Designing a minibinder against dihydrofolate reductase

How can a small protein grip the side of a beta sheet and its flanking loops, where aromatic rings and proline lie among polar and charged groups? It must cover the nonpolar surfaces while compensating any polar groups it cuts off from water. That is the problem at this site on dihydrofolate reductase from Actinomycetaceae. Every structure and effect here is predicted, and nothing rests on a binding measurement.

The target sequence: MLGMIWAQGHERAIGRGGAMAWHLPEDMRFFRRMTTGHPVIMGRRTWESLDERYRPLPGRTNIVLTRDESFSSDDALVARSLDKAIALGEEAAGEGLVWIVGGAQLYEAAMKKADGVVVTDIDIDVPDADAFAPAIPFNWEPVGTEPFRGWHVAENGMRFRVSAYRRRRSGFVPGDLAAALSELPL

The starting binder, 90 residues long: MKPFKIVTFSTFKEFLDYYRNELLKPRYTKEQMEYILETIKEMKKNGESINEILMVANLYLWQVPFKKYSVDLFFDKEKKLIVAELFKKR

Folding the sequences together gives this model.
Amino acid sequence: MLGMIWAQGHERAIGRGGAMAWHLPEDMRFFRRMTTGHPVIMGRRTWESLDERYRPLPGRTNIVLTRDESFSSDDALVARSLDKAIALGEEAAGEGLVWIVGGAQLYEAAMKKADGVVVTDIDIDVPDADAFAPAIPFNWEPVGTEPFRGWHVAENGMRFRVSAYRRRRSGFVPGDLAAALSELPL
Amino acid sequence: MKPFKIVTFSTFKEFLDYYRNELLKPRYTKEQMEYILETIKEMKKNGESINEILMVANLYLWQVPFKKYSVDLFFDKEKKLIVAELFKKR
């Protein structure tokens, strides 16, 4: 199964000036809990944007998609095409889930291959945003939200919610959204 | 944040008429709107709960949000009403 996961502000904004436009630790924890134990596929800019403490993302097979033939890393698998990146992810996952974790160009390119998506919506404007998540195809099935209704309110007062969608008949299961957002250890 | 408008529905048909005409029609093409309505109607026919139906209905509004306001749909158990709460956007 191939999933995509991202967080977005209003108008599907995911970045500004090469960086995330917000600080939301609850979403960072959610991302970690959703992806740990699964292979992750990312573009090179996303790989280079990771804090050194989180590069490679711990407990996950990291796969970097880049056309730059000079790029190599001891800490990640490298793929030169999306199909190769997916194949490496599937080999590492077996029957499990593989996550695409950004950036914007990779989400766009992978939409036609993905089985489902998990989205964090953050209730903020992002003025001057320059990177955006793709639109989710209208004929994909909504499969869940957390909270079931309304918004979570983060410790810093930001409102956010997570939702999942799947390609019709894909059988995509995003995992337990509520457990991944819980304050309790998994 | 407080809603600037609250609309209530005592029947599923009243809700669907509002959902179609006021919430979907401004956001979606005719073909997309028909697909979404058939999905919601199928859920009702299959005996899915009103809460699950409204959760799916909300997710379709979240995909293509209004620029002027957002909407939250829910079932008020005490009053036995479907409720739409409208909130101003900044």

Each design is built from the reference, the best binder so far, and compared with it. Substituted residues belong to the binder, and the residues they touch to the target.

On binder helix 3, W62 lies against target T145, R161 and S163. What does W62R do?

Prediction: Computed binding goes up, and W62R enters the reference. R62 hydrogen-bonds to T145 and still touches R161. The new bond may outweigh the repulsion between the two arginines.

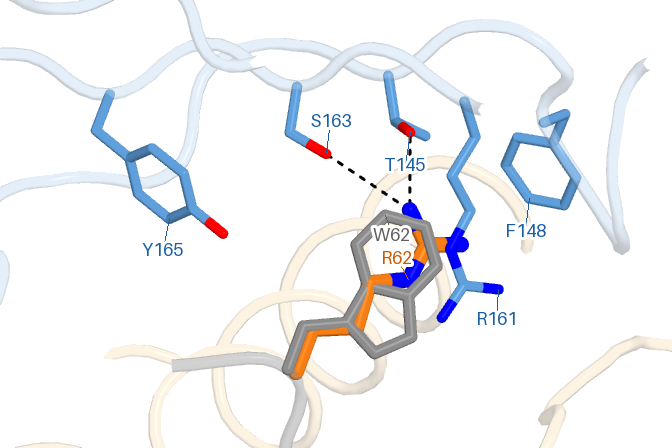
W62R, with the old side chain gray, the new one orange, and target residues including T145 and R161 blue. Throughout, dashed lines are the polar contacts of just the one model drawn; a bond that most other predictions lack is treated as absent in the text.

Next door, Q63 touches target I136 and hydrogen-bonds to Y165. How does Q63W fare?

Prediction: It is expected to hurt greatly, and the reference stands. W63 contacts I136, W140 and Y165 and hydrogen-bonds to the I136 backbone. These contacts do not explain the loss, though the bulky ring may be hard to accommodate.

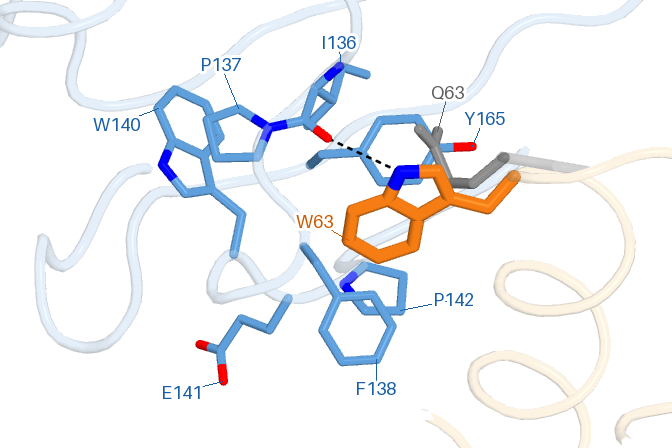
Q63W beside target I136, W140 and Y165.

Along helix 3, M55 covers target V143, G144 and F148, Y60 meets P142, and R62 engages T145 and R161. What follows from M55E+Y60L+R62E?

Prediction: Computed binding drops sharply, so none is kept. The binder cannot be placed reliably on the target, and no single substitution can be blamed.

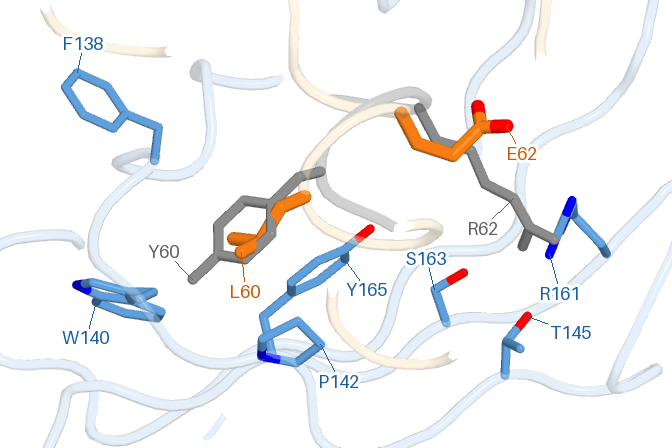
R62E and Y60L with target P142, T145 and R161.

What about R62G alone, at the position that bonds to target T145 and leans on R161?

Prediction: It is predicted to destabilize the complex severely, leaving no dependable binding geometry, and R62 stays. Glycine removes the side chain and tends to loosen helices, either of which could matter.

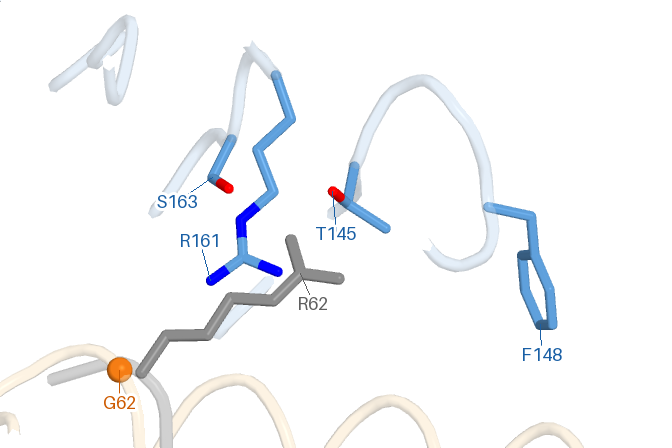
R62G near target T145 and R161.

On helix 2, Y35 rests on target F138 and N139, hydrogen-bonding to the N139 backbone and to R168. Where does Y35N lead?

Prediction: Computed binding goes down, and Y35 remains. N35 touches only F138. Binder T39 picks up a bond to target R168, but this apparently cannot replace tyrosine's reach and broad ring.

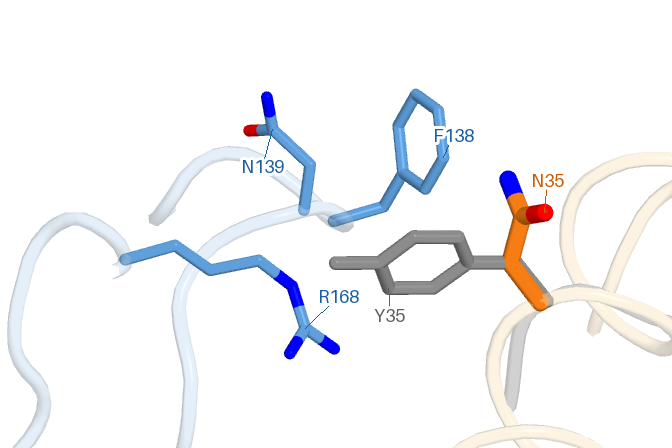
Y35N with target F138, N139 and R168.

Return to Q63, beside target I136 and bonded to Y165. What happens with Q63N, one methylene shorter?

Prediction: It is predicted to strengthen binding and is carried forward. N63 hydrogen-bonds to the I136 backbone and touches Y165, while binder L59 gains contact with target S163 and a bond from its own backbone to Y165. Tryptophan also bonds to I136, so the advantage may lie in a small side chain letting the helix settle.

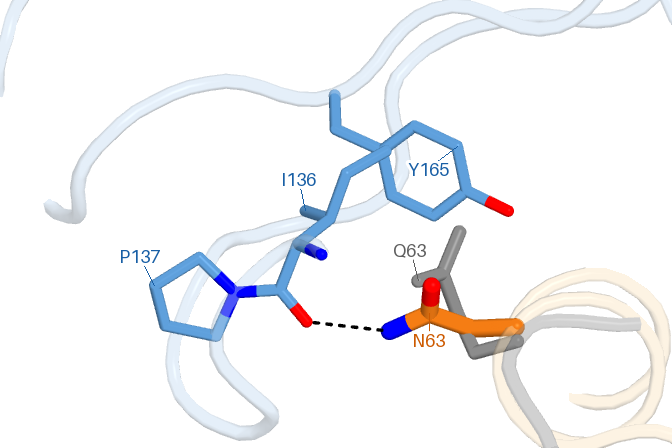
Q63N beside target I136, P137 and Y165.

The binder's last residue, R90, sits near the similarly charged target R159. Does R90V matter?

Prediction: Computed binding is essentially unchanged, and the reference keeps R90. V90 only grazes H10, D123 and D125. Repulsion at a chain end probably costs little.

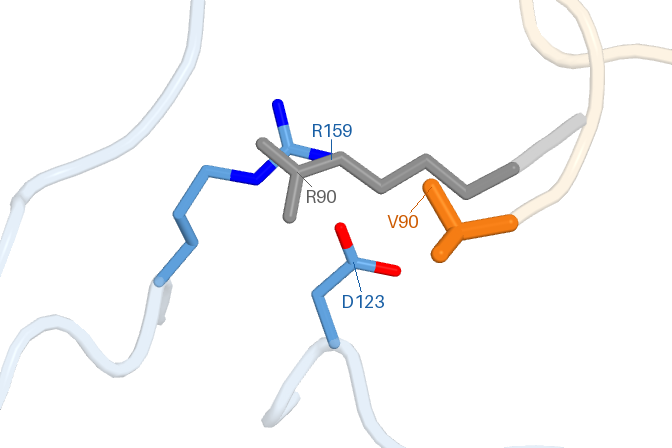
R90V with target D123 and R159.

On helix 3, N51 brushes target F148, L59 nestles among P142, T145, S163 and Y165, and R62 meets T145 and R161. What comes of N51E+L59A+R62E?

Prediction: The design is expected to hurt badly and is set aside. No trustworthy arrangement of the complex emerges. Lost leucine packing and the charge reversal are plausible causes, but they cannot be separated.

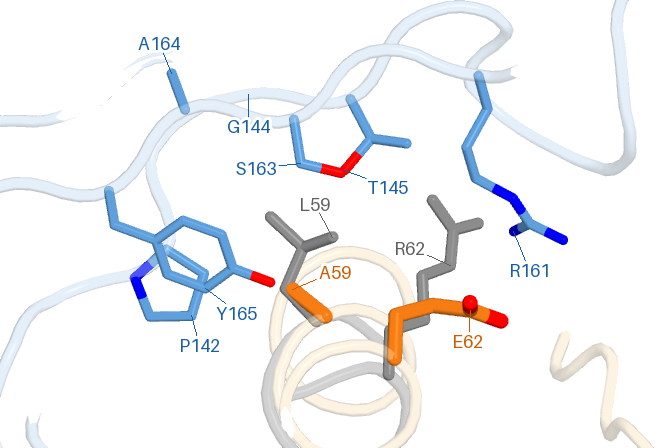
L59A and R62E facing target P142, T145, R161 and Y165.

E52, also on helix 3, has no lasting partner on the target. What should we expect of E52R?

Prediction: It is predicted to stabilize the complex and joins the reference. R52 hydrogen-bonds to the backbone of target V143. The likely reason is that arginine is long and can donate to a carbonyl, which charged glutamate cannot.

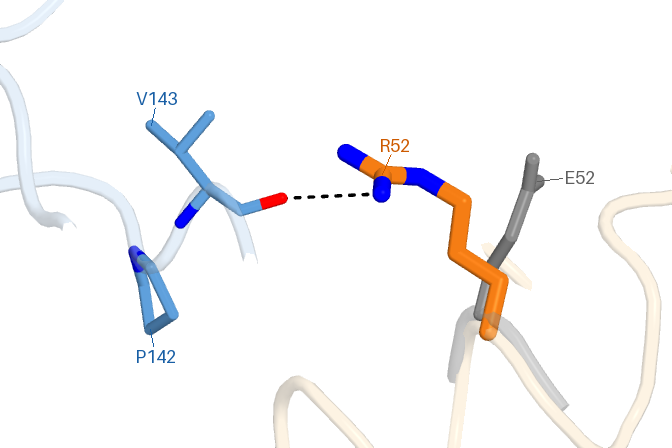
E52R near target P142 and V143.

On helix 3, N51 now touches target F148 and V56 touches P142, while loop residue K89 has no regular contact. How does N51D+V56A+K89R compare?

Prediction: Computed binding rises, and all three are adopted. D51 and A56 keep the same partners, and R89 hydrogen-bonds to H10 and forms salt bridges with E11 and D125. Binder M55 and P65 also reach target P142 and R12, respectively. Arginine seems suited to that acidic patch, but this design alone cannot apportion credit.

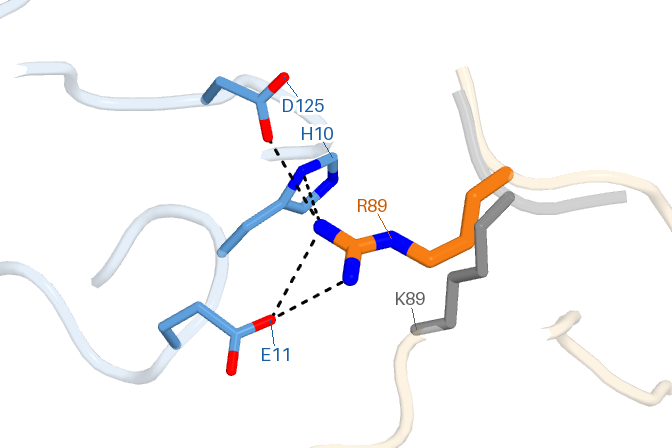
K89R with target H10, E11 and D125.

L59 sits among target P142, T145, S163 and Y165, its backbone bonded to Y165. What is the effect of L59Y?

Prediction: It is predicted to weaken binding drastically, and L59 stays. The binder's placement becomes uncertain, perhaps because the longer, rigid ring does not fit leucine's space.

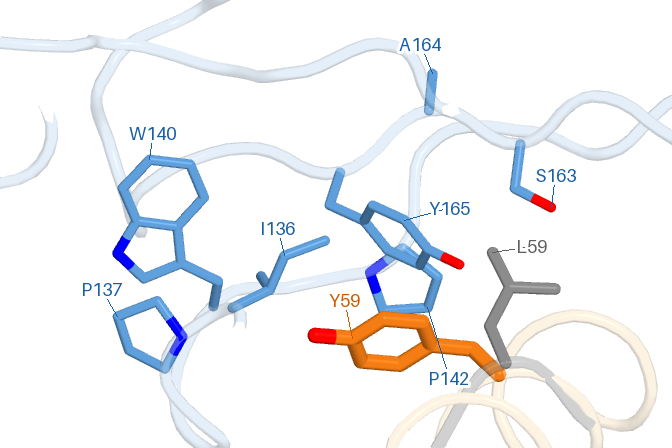
L59Y among target P142, S163 and Y165.

Y35 contacts target F138, N139 and R168, D51 touches F148, and R52 bonds to the V143 backbone. What does Y35Q+D51P+R52K bring?

Prediction: Computed binding falls steeply, leaving the reference unchanged. Q35 retains only F138, P51 still meets F148, and K52 has no stable partner. Binder M55 loses target P142, and loop contacts with target E11 and R12 fade. The missing hydrogen bonds may contribute, though no substitution is isolated.

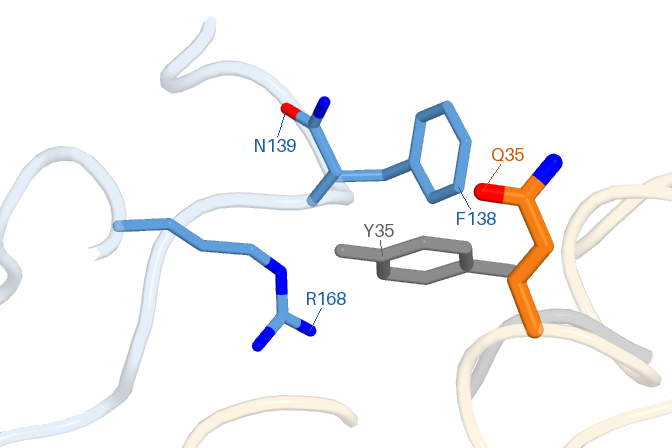
Y35Q with target F138, N139 and R168.

On helix 2, Q32 lies against the ring of target F138. How about Q32V?

Prediction: It is expected to hurt a great deal and is dropped. V32 still touches F138. Binder Y35 trades its bond to target R168 for one to the N139 backbone, while binder R52 and M55 lose target V143 and P142, respectively. Valine, branched close to the backbone, may shift how the helices sit.

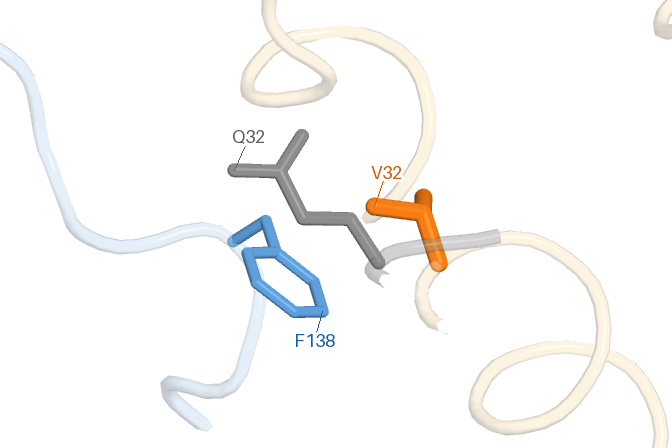
Q32V against target F138.

A56 touches target P142. What if A56V restores the starting residue?

Prediction: Computed binding declines, so A56 is retained. V56 also touches P142, but binder M55 and P65 lose target P142 and R12, respectively. This reversal isolates a benefit of alanine, which probably leaves room for the neighbouring methionine.

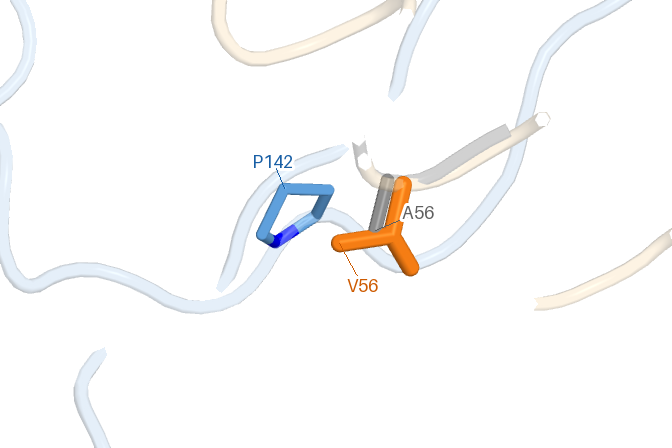
A56V against target P142.

Consider L59 again, in contact with target P142, T145, S163 and Y165. What does swapping isomers with L59I do?

Prediction: It is predicted to destabilize the complex greatly, and leucine remains. I59 keeps P142, T145 and Y165 and adds G144, but loses S163 and the backbone bond to Y165. Shape seems to matter here beyond hydrophobicity.

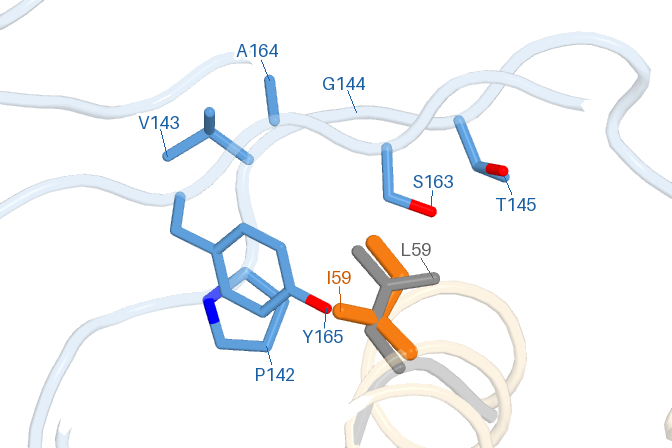
L59I among target P142, G144, T145, S163 and Y165.

A56 on helix 3 meets target P142, loop residue K67 meets E11, and F74 on strand 2 meets R149. What results from A56L+K67R+F74V?

Prediction: Computed binding goes far down, and the design is discarded. L56 and V74 keep their partners, but R67 lets go of E11. Binder R52 loses its bond to target V143, and binder M55 leaves P142 and V143. Crowding at position 56 would agree with the valine result, although the other substitutions may share the blame.

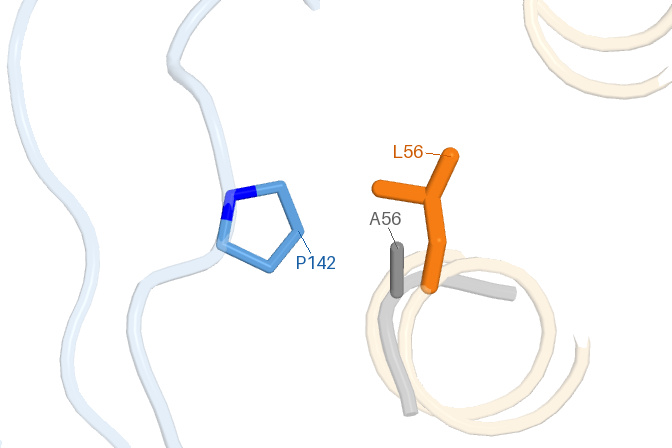
A56L against target P142.

The best design overall carries N51D+E52R+V56A+W62R+Q63N+K89R and is predicted, with a confidently modelled interface, to bind far better than the start.

Its sequence: MKPFKIVTFSTFKEFLDYYRNELLKPRYTKEQMEYILETIKEMKKNGESIDRILMAANLYLRNVPFKKYSVDLFFDKEKKLIVAELFKRR

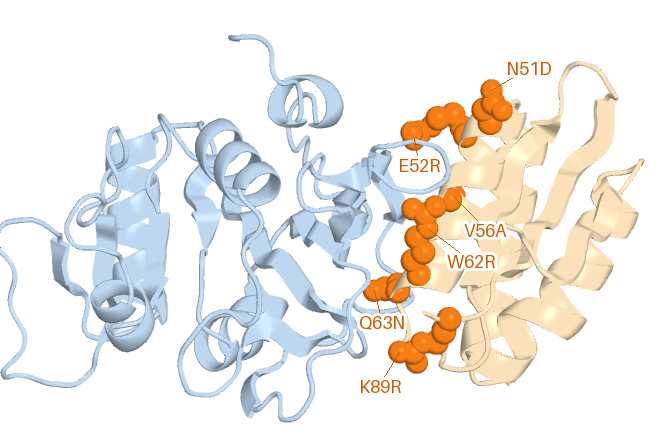
The final complex, with the target pale blue, the binder pale orange, and side chains that differ from the start as orange spheres.

So what does this target want? The predictions favor a helix laid across target P142 to T145 and Y165, with leucine at binder position 59 and a small alanine at 56 beside M55. Around that core they favor hydrogen-bond donors of suitable length: arginine at 52 for the target's V143 backbone, arginine at 62 for its T145, and asparagine at 63 for its I136 backbone. On helix 2, they prefer glutamine at 32 and tyrosine at 35 against target F138. Arginine at 89 plausibly suits target E11 and D125, though it is never tested alone.

The same predictions argue against valine at 32, asparagine at 35, added bulk at 56, isoleucine or tyrosine at 59, glycine at 62 and tryptophan at 63. On this surface, fit appears to count for more than added hydrophobic mass.